Designing a minibinder against a TlpA family protein

Our target is a TlpA family protein disulfide reductase from Alphaproteobacteria.

Here is its sequence: MPAALESLLPINPPKVMPKIVFQDPSGAPVTFANFKGKRVMAFFWSASCVPCLKTMTELNQMAEHYGGKAFEVVPISVDSTGSAGAKALLDRQKWPRLRAYADPSRQLATALGITQLPTTILVDTAGRASAVLLGPQPWDSPDFIGSISNLPTPKTN

And here is the starting binder: MTADERRQLRKSIRFLRRLRAEGKLSDADFREAAAMFREVFTDAGLALLRPFGIEPRQVALYTNAQIIRKFGIRGFDDERLRRAYDAV

Predicted structure:
């Protein structure tokens, strides 16, 4: 059987996520410290990003099956309309598993060096960026899930 | 681009040429694959990856893995890809 090919770019050593405040689905302030103890898929997107919208049906399906269990799925809109604008679009598209986090100032995306969308940062249980995924991914495929499930656990150094 | 980034781009193009010569990549698919590398190996494309300390060789291998998957090229796992890439 063919072995899986690389689906992600590992970050070695893992890097602490910036302490920059963004918006949760209610519009309240949140940082990555709020997710400590959970693996996070931070999916950066925009309403004007056609590749983002095309892959979000698959992301919603993945969030339905694995969200809150193996990973916390955190879609972060970079649109200036914030969590309210993101929620309106997600509701209109009928993606109920995709919650409307937002970075309306783009301060978080800028600190991470995100210049292309969609971009996904995998965050380990210690709050460190452990991998980058560029562009759309086959979010709901077993091969993809197997690849990201093999990520190492954080170590104390 | 750094010297290492330029070296990895050149190795990636040589690797794609080998795949084409072996009949694993059509002329049209080669042009598409080469364009993907030119998009990645720019100052804009590398801006995301440099702050995370991701090595240019790893970017090249990742992009080649995506190409192999996209075009259905058989005969590669991660280890074989690394060996074949490093040999060019």
């Amino acid at each position: 059987m063919p072995a899986a090919l690389e689906s992600l770019l590992p970050i070695n050593p893992p890097k602490v996520m910036p302490k920059i405040v963004f918006q949760d689905p209610s519009g309240a302030p949140v940082t990555f410290a709020n997710f400590k103890g959970k693996r996070v898929m931070a999916f950066f997107w925009s309403a004007s990003c056609v590749p983002c919208l095309k892959t979000m049906t698959e992301l919603n399906q993945m969030a339905e099956h694995y969200g809150g269990k193996a990973f916390e799925v955190v879609p972060i809109s970079v649109d200036s309309t914030g969590s309210a604008g993101a929620k309106a679009l997600l509701d209109r598209q009928k993606w109920p598993r995709l919650r409307a986090y937002a970075d309306p100032s783009r301060q978080l995306a800028t600190a991470l060096g995100i210049t292309q969308l969609p971009t996904t940062i995998l965050v380990d249980t210690a709050g460190r960026a452990s991998a980058v995924l560029l562009g759309p991914q086959p979010w709901d495929s077993p091969d993809f899930i197997g690849s990201i499930s093999n990520l190492p656990t954080p170590k104390t150094n | 681009m750094t010297a290492d980034e330029r070296r990895q781009l050149r190795k990636s193009i040589r690797f794609l040429r080998r795949l084409r010569a072996e009949g694993k990549l059509s002329d049209a698919d080669f042009r598409e694959a080469a364009a993907m590398f030119r998009e990645v190996f720019t100052d804009a494309g590398l801006a995301l990856l440099r702050p995370f300390g991701i090595e240019p060789r790893q970017v090249a291998l990742y992009t080649n893995a995506q190409i192999i998957r996209k075009f259905g090229i058989r005969g590669f796992d991660d280890e074989r890809l690394r060996r074949a890439y490093d040999a060019v």

All structures and binding outcomes here are predictions, untested by experiment.

We begin with valine in place of Leu48, in the binder's third helix. The starting design, our template, has no reliable docking, so we cannot say what this leucine touches. Computed binding goes down. The variant has no dependable placement either.

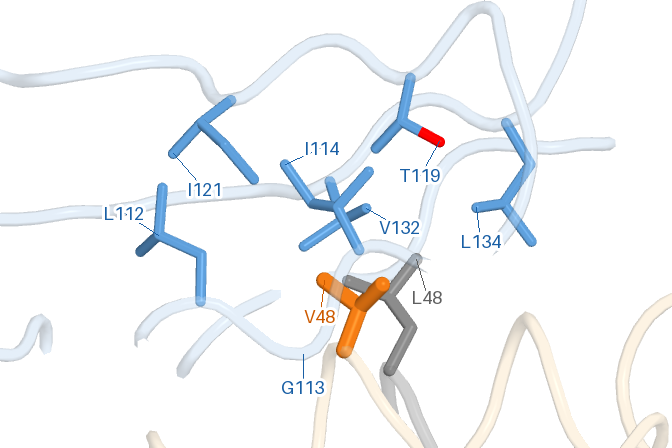
Valine (orange) in place of binder Leu48 (gray), with target residues in blue, including Leu112, Ile114 and Val132. Throughout, dashed lines are the polar contacts of just the one model drawn; the description keeps to bonds found in a majority of the models.

Next comes isoleucine in place of the same Leu48. It underperforms in silico, and its docking is too uncertain to tell us why.

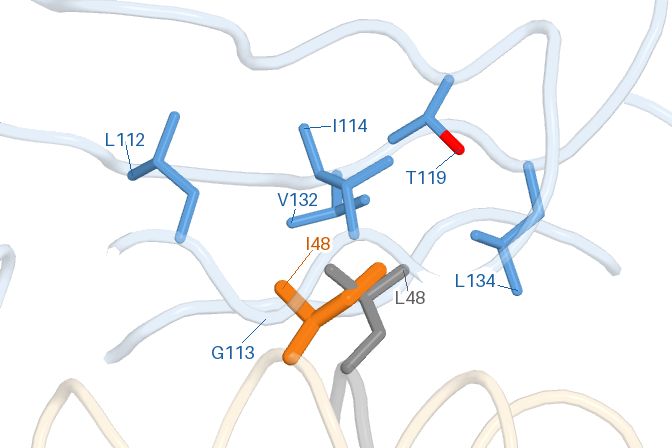
Isoleucine in place of Leu48, with target Leu112, Ile114 and Leu134.

Now take glutamine in place of Val59 and valine in place of Ile68, both in helix four, with threonine in place of Asp78 in helix five. The original contacts are unknown. Together they lower computed binding, and no trustworthy interface emerges.

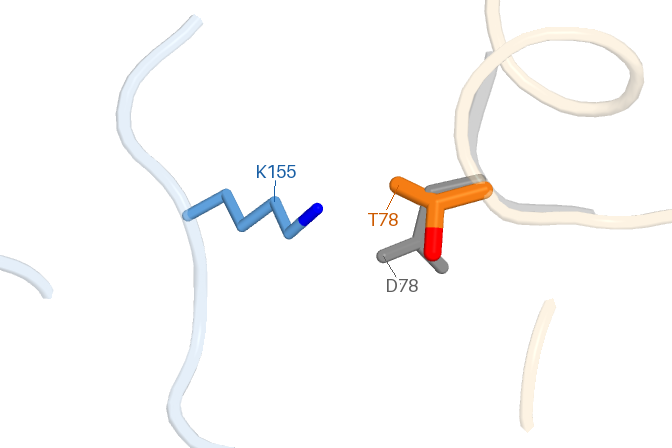
Threonine in place of Asp78, with target Lys155 and the old binder overlaid on the new pose.

Another variant puts tyrosine in place of Phe52 in helix three, with leucine in place of Ile68 and glutamate in place of Arg69 in helix four. This combination underperforms in silico. We have no reliable contacts before or after.

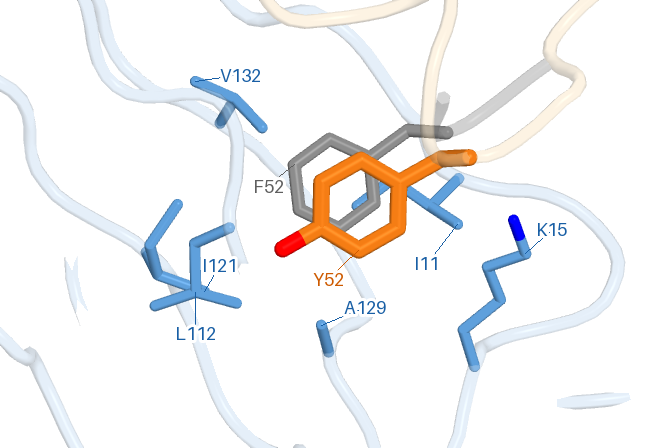
Tyrosine in place of Phe52, with target Ile11, Leu112 and Val132.

What about glutamate in place of Arg82, reversing a charge in helix five? Computed binding drops, with the binder's placement still unresolved.

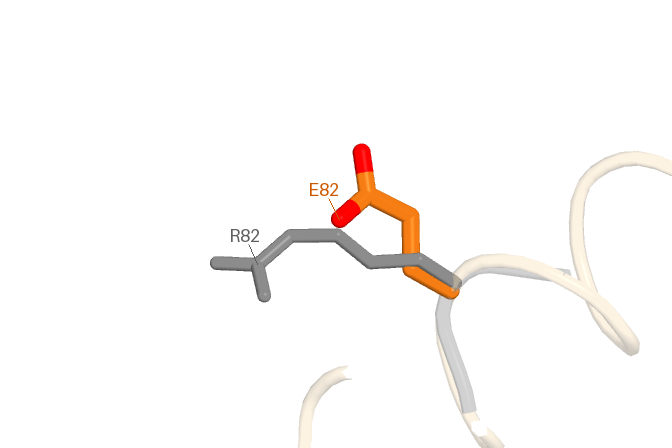
Glutamate in place of Arg82, with the old binder overlaid on the new pose and no target residue near enough to draw.

Then we have leucine in place of Tyr62, removing an aromatic ring from helix four. The variant underperforms the template in silico. Again, neither docks clearly enough to suggest a cause.

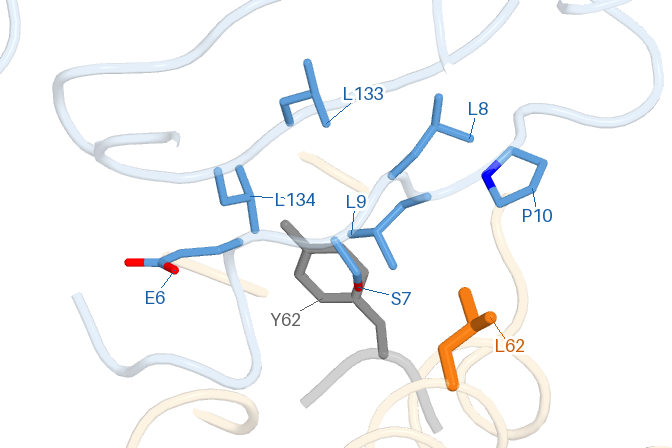
Leucine in place of Tyr62, with target Glu6, Leu9 and Leu134.

Consider tryptophan in place of Leu48, whose partners remain unknown. Computed binding goes up, and this becomes our template. The binder now has a defined position, with the tryptophan against target Gly113, Ile114, Thr119, Val132 and Leu134. Its broad ring probably covers this largely nonpolar patch in a way the smaller leucine, valine and isoleucine cannot in the starting background.

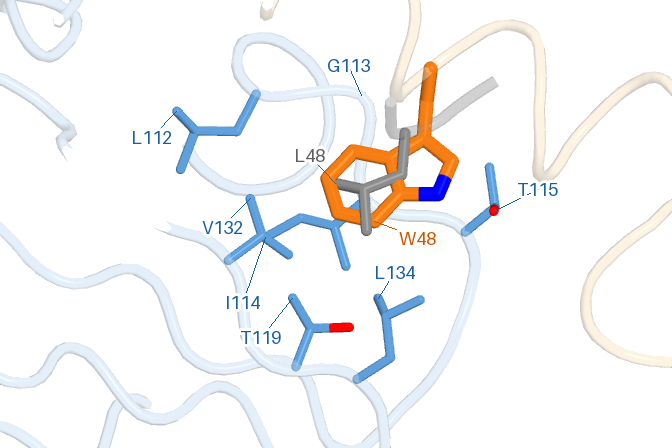
Tryptophan in place of Leu48, with target Gly113, Ile114, Val132 and Leu134.

On that template we put tryptophan in place of Glu39 in helix two, and, in helix three, leucine in place of Trp48 and tyrosine in place of Pro51. Glu39 only grazes target Gln116, Trp48 covers the patch just described, and Pro51 hydrogen-bonds through its backbone to target Lys15. The variant outperforms by a wide margin in silico, and all three mutations carry forward.

Trp39 now rests against target Gln116. Tyr51 keeps the backbone bond and lies against target Lys15 and Leu112. Leu48 meets target Leu112, Gly113 and Ile114, with a hydrogen bond between its backbone and that of Gly113. Nearby, binder Ala44 gains a backbone bond to target Thr115, while binder Ala47 and Leu49 reach target Gly113 and Leu9, respectively. Perhaps the new aromatics seat the helix so that leucine now suffices, but we cannot credit any one mutation.

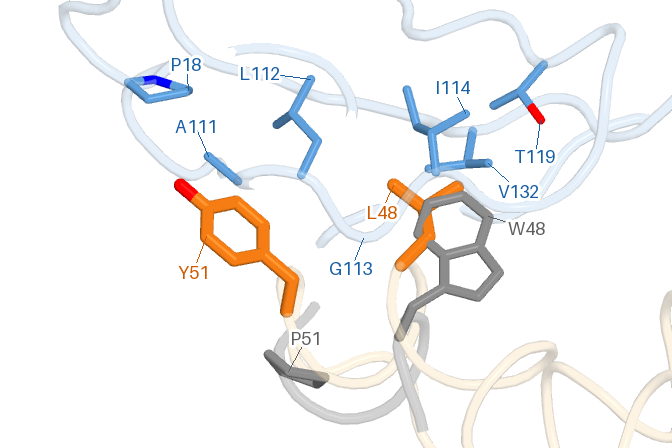
Leucine in place of Trp48 and tyrosine in place of Pro51, with target Leu112, Gly113 and Ile114.

We move to arginine in place of Ile54, a loop residue nestled against target Leu9, Ile11 and Val132. Computed binding falls sharply. The binder no longer docks reliably, plausibly because a charged group is costly to bury among those hydrocarbon side chains.

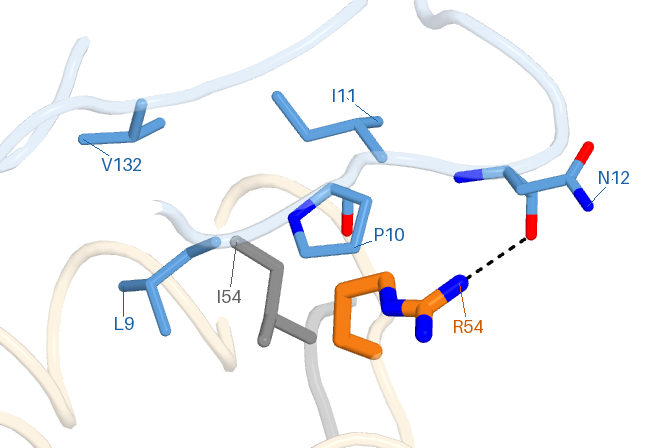
Arginine in place of Ile54, with target Leu9, Ile11 and Val132.

In helix three, take tyrosine in place of both Ala44 and Leu48, and isoleucine in place of Tyr51. Between them, the old residues hold target Lys15 and the stretch from Leu112 to Thr115. In silico, this set underperforms badly. Tyr44 keeps the bond to target Thr115 and adds packing there, but Tyr48 loses the bond to target Gly113 and leans toward Val132 and Leu134, while Ile51 merely brushes the target. Elsewhere, some contacts appear and others vanish. The helix seems less well seated, though the blame cannot be divided.

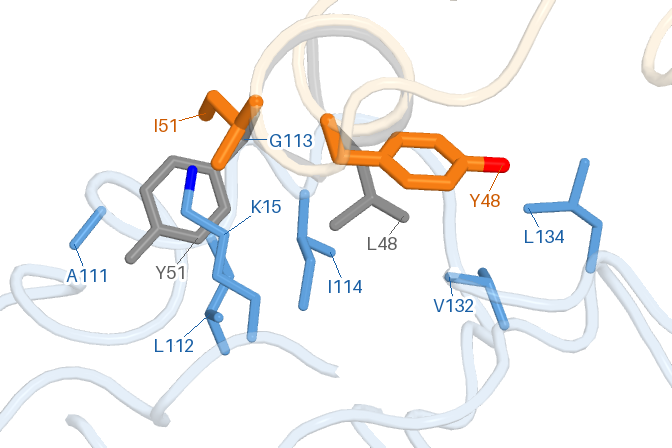
Tyrosine in place of Leu48 and isoleucine in place of Tyr51, with target Lys15, Gly113 and Val132.

Here is tyrosine in place of Leu48 in different company: methionine in place of Val59 and asparagine in place of Arg82. Leu48 bonds to target Gly113, Val59 skims target Leu9, and Arg82 forms a salt bridge with target Glu6. Computed binding goes far down. No reliable docking remains, and crowding at position 48 or the missing charge pair could each contribute.

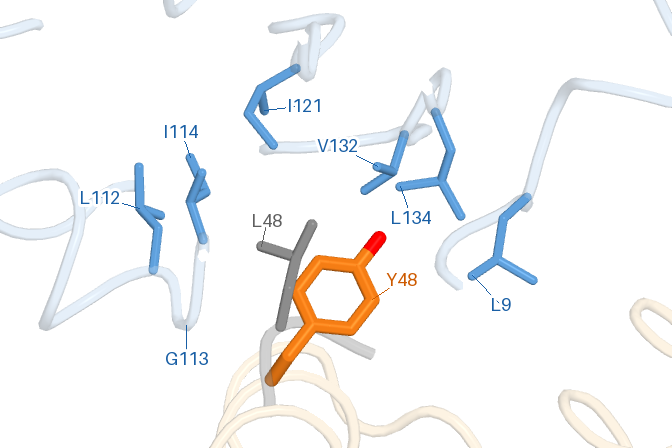
Tyrosine in place of Leu48, with target Leu112, Gly113 and Ile114.

The next variant has leucine in place of both Phe52 and Ala65, and glutamine in place of Arg82. Phe52 sits among target Ile11, Lys15, Leu112, Ile121, Ala129 and Val132. Ala65, in helix four, touches target Glu6, the partner of Arg82. The trio underperforms heavily in silico. Placement becomes uncertain, perhaps from some mix of an underfilled pocket, added bulk and a lost salt bridge.

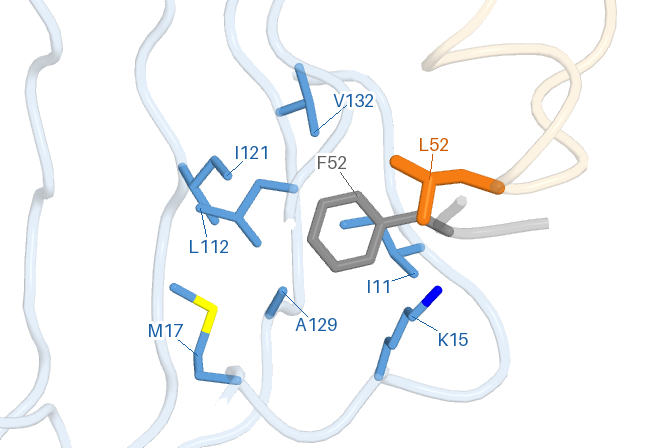
Leucine in place of Phe52, with target Ile11, Leu112, Ile121 and Val132.

Now try valine in place of Leu81, which lightly touches target Leu5 from helix five. Computed binding decreases. Valine makes no lasting contact, and binder Leu49, Ile68 and Arg69 lose contacts with target Leu9, Leu5 and Glu6, respectively. The longer leucine may support the surface that receives the target's N-terminal segment.

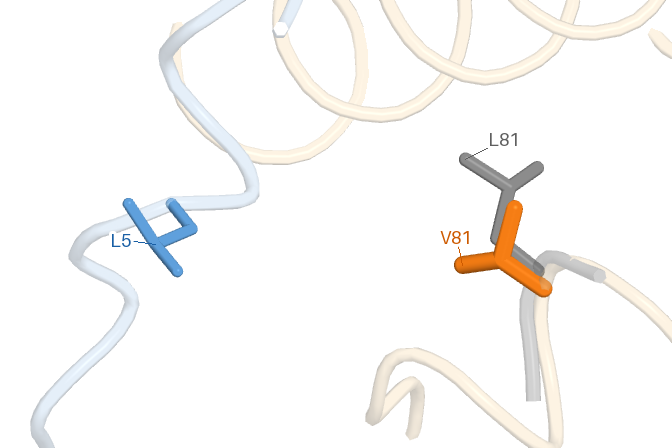
Valine in place of Leu81, with target Leu5.

Over in helix one, we put tyrosine in place of the binder's own Leu9, which has no persistent contact with the target. This variant outperforms in silico and becomes the template. The tyrosine makes no lasting contact either. Binder Leu61 gains target Glu6 and binder Ala65 gains target Leu5, while binder Leu49 loses target Leu9. The effect may be indirect, and the contacts do not really explain it.

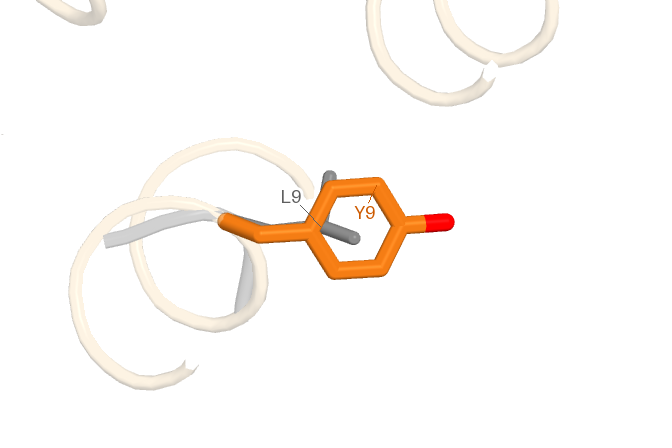
Tyrosine in place of binder Leu9, with no target residue near enough to draw.

Next is valine in place of Asp78. The aspartate touches target Leu5 and hydrogen-bonds to the backbone of Leu5 and Glu6, but lies near the negative charge of that glutamate. Down goes computed binding. Valine just grazes target Ala3 and Glu6, and binder Leu61 loses its contact. The hydrogen bonds apparently matter more than relief from repulsion.

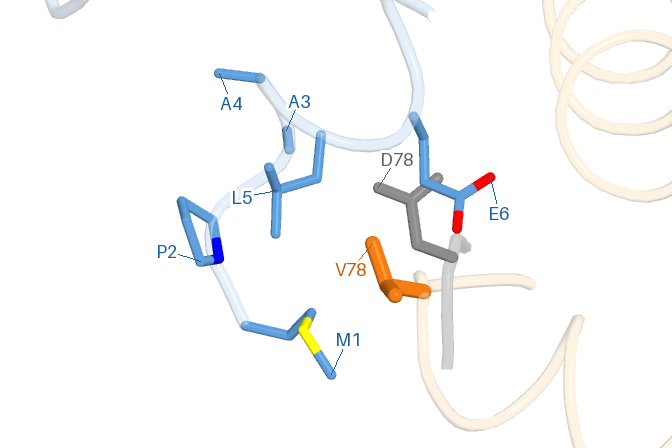
Valine in place of Asp78, with target Ala3, Leu5 and Glu6.

Suppose we put histidine in place of Ala65, which lies against target Leu5 and Glu6. The result underperforms in silico. Histidine touches Glu6 and bonds to its backbone, but binder Arg69 and Asp78 lose their bonds to target Leu5. The larger ring likely nudges this segment away from its other partners.

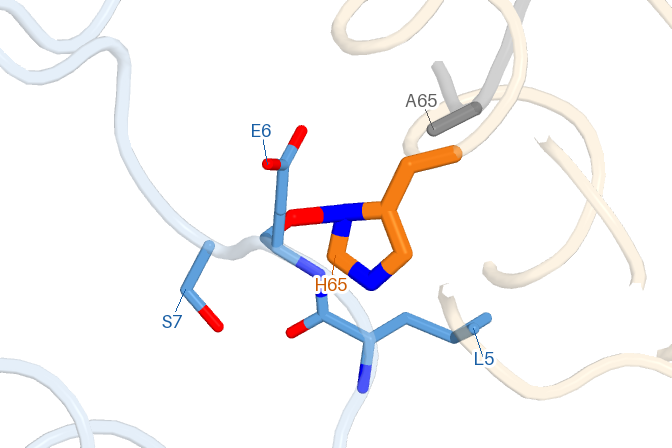
Histidine in place of Ala65, with target Leu5, Glu6 and Ser7.

And leucine in place of that same Ala65? Computed binding drops steeply. Leucine keeps target Glu6 but not Leu5. Binder Leu61 and Ile68 lose their packing, and Gln66 loses its bond to the backbone of target Leu134. Both replacements suggest there is little room here, whatever the polarity.

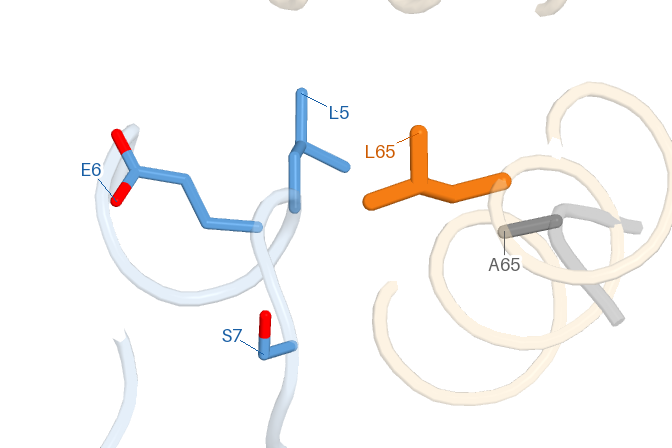
Leucine in place of Ala65, with target Leu5, Glu6 and Ser7.

We turn to isoleucine in place of Phe52, the ring in the target's mostly nonpolar pocket. It greatly underperforms the template in silico. Isoleucine retains target Ile11, Lys15 and Val132 but misses Leu112, Ile121 and Ala129, and binder Ala47 and Leu48 also lose contacts. A shorter, branched side chain probably cannot fill the space.

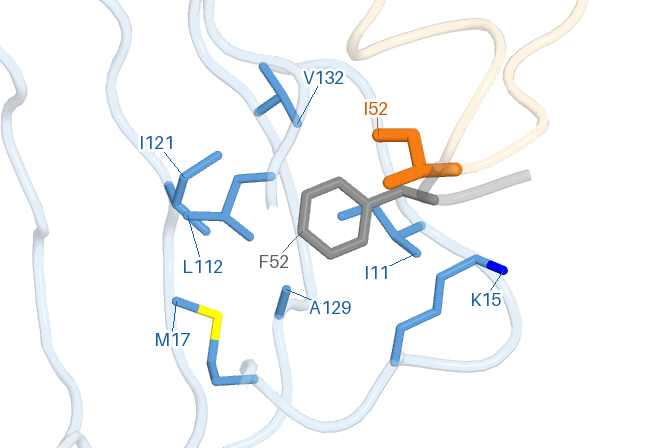
Isoleucine in place of Phe52, with target Ile11, Leu112, Ile121 and Ala129.

The best design overall therefore has tyrosine in place of Leu9, tryptophan in place of Glu39 and tyrosine in place of Pro51, with position 48 back at leucine. It far outperforms the start in silico, and its interface is predicted with confidence.

Here is its sequence: MTADERRQYRKSIRFLRRLRAEGKLSDADFREAAAMFRWVFTDAGLALLRYFGIEPRQVALYTNAQIIRKFGIRGFDDERLRRAYDAV

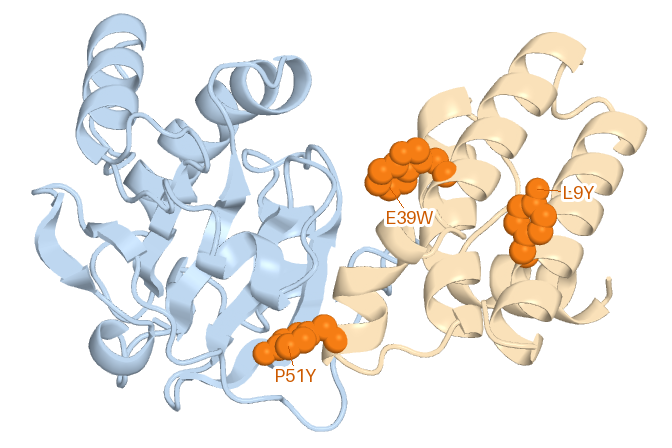
The final complex, with the target pale blue, the binder pale orange and side chains that differ from the start as orange spheres.

So what does this target want? Around its nonpolar patch, the predictions favor binder phenylalanine at 52 and a hydrophobic isoleucine at 54. They also favor Trp39, Leu48 and Tyr51 as a set, with helix three making backbone hydrogen bonds to target Lys15, Gly113 and Thr115. Along the target's N-terminal segment, they favor a small alanine at binder position 65, a hydrogen-bonding aspartate at 78 and leucine at 81. Binder Tyr62, Gln66, Ile68, Arg69 and Arg82 add packing, hydrogen bonds and a salt bridge, though their individual worth is less certain.

The predictions argue against a charge at 54, bulk at 65, a smaller side chain at 52 or 81, and giving up the hydrogen bonds at 78 just to remove a repulsion.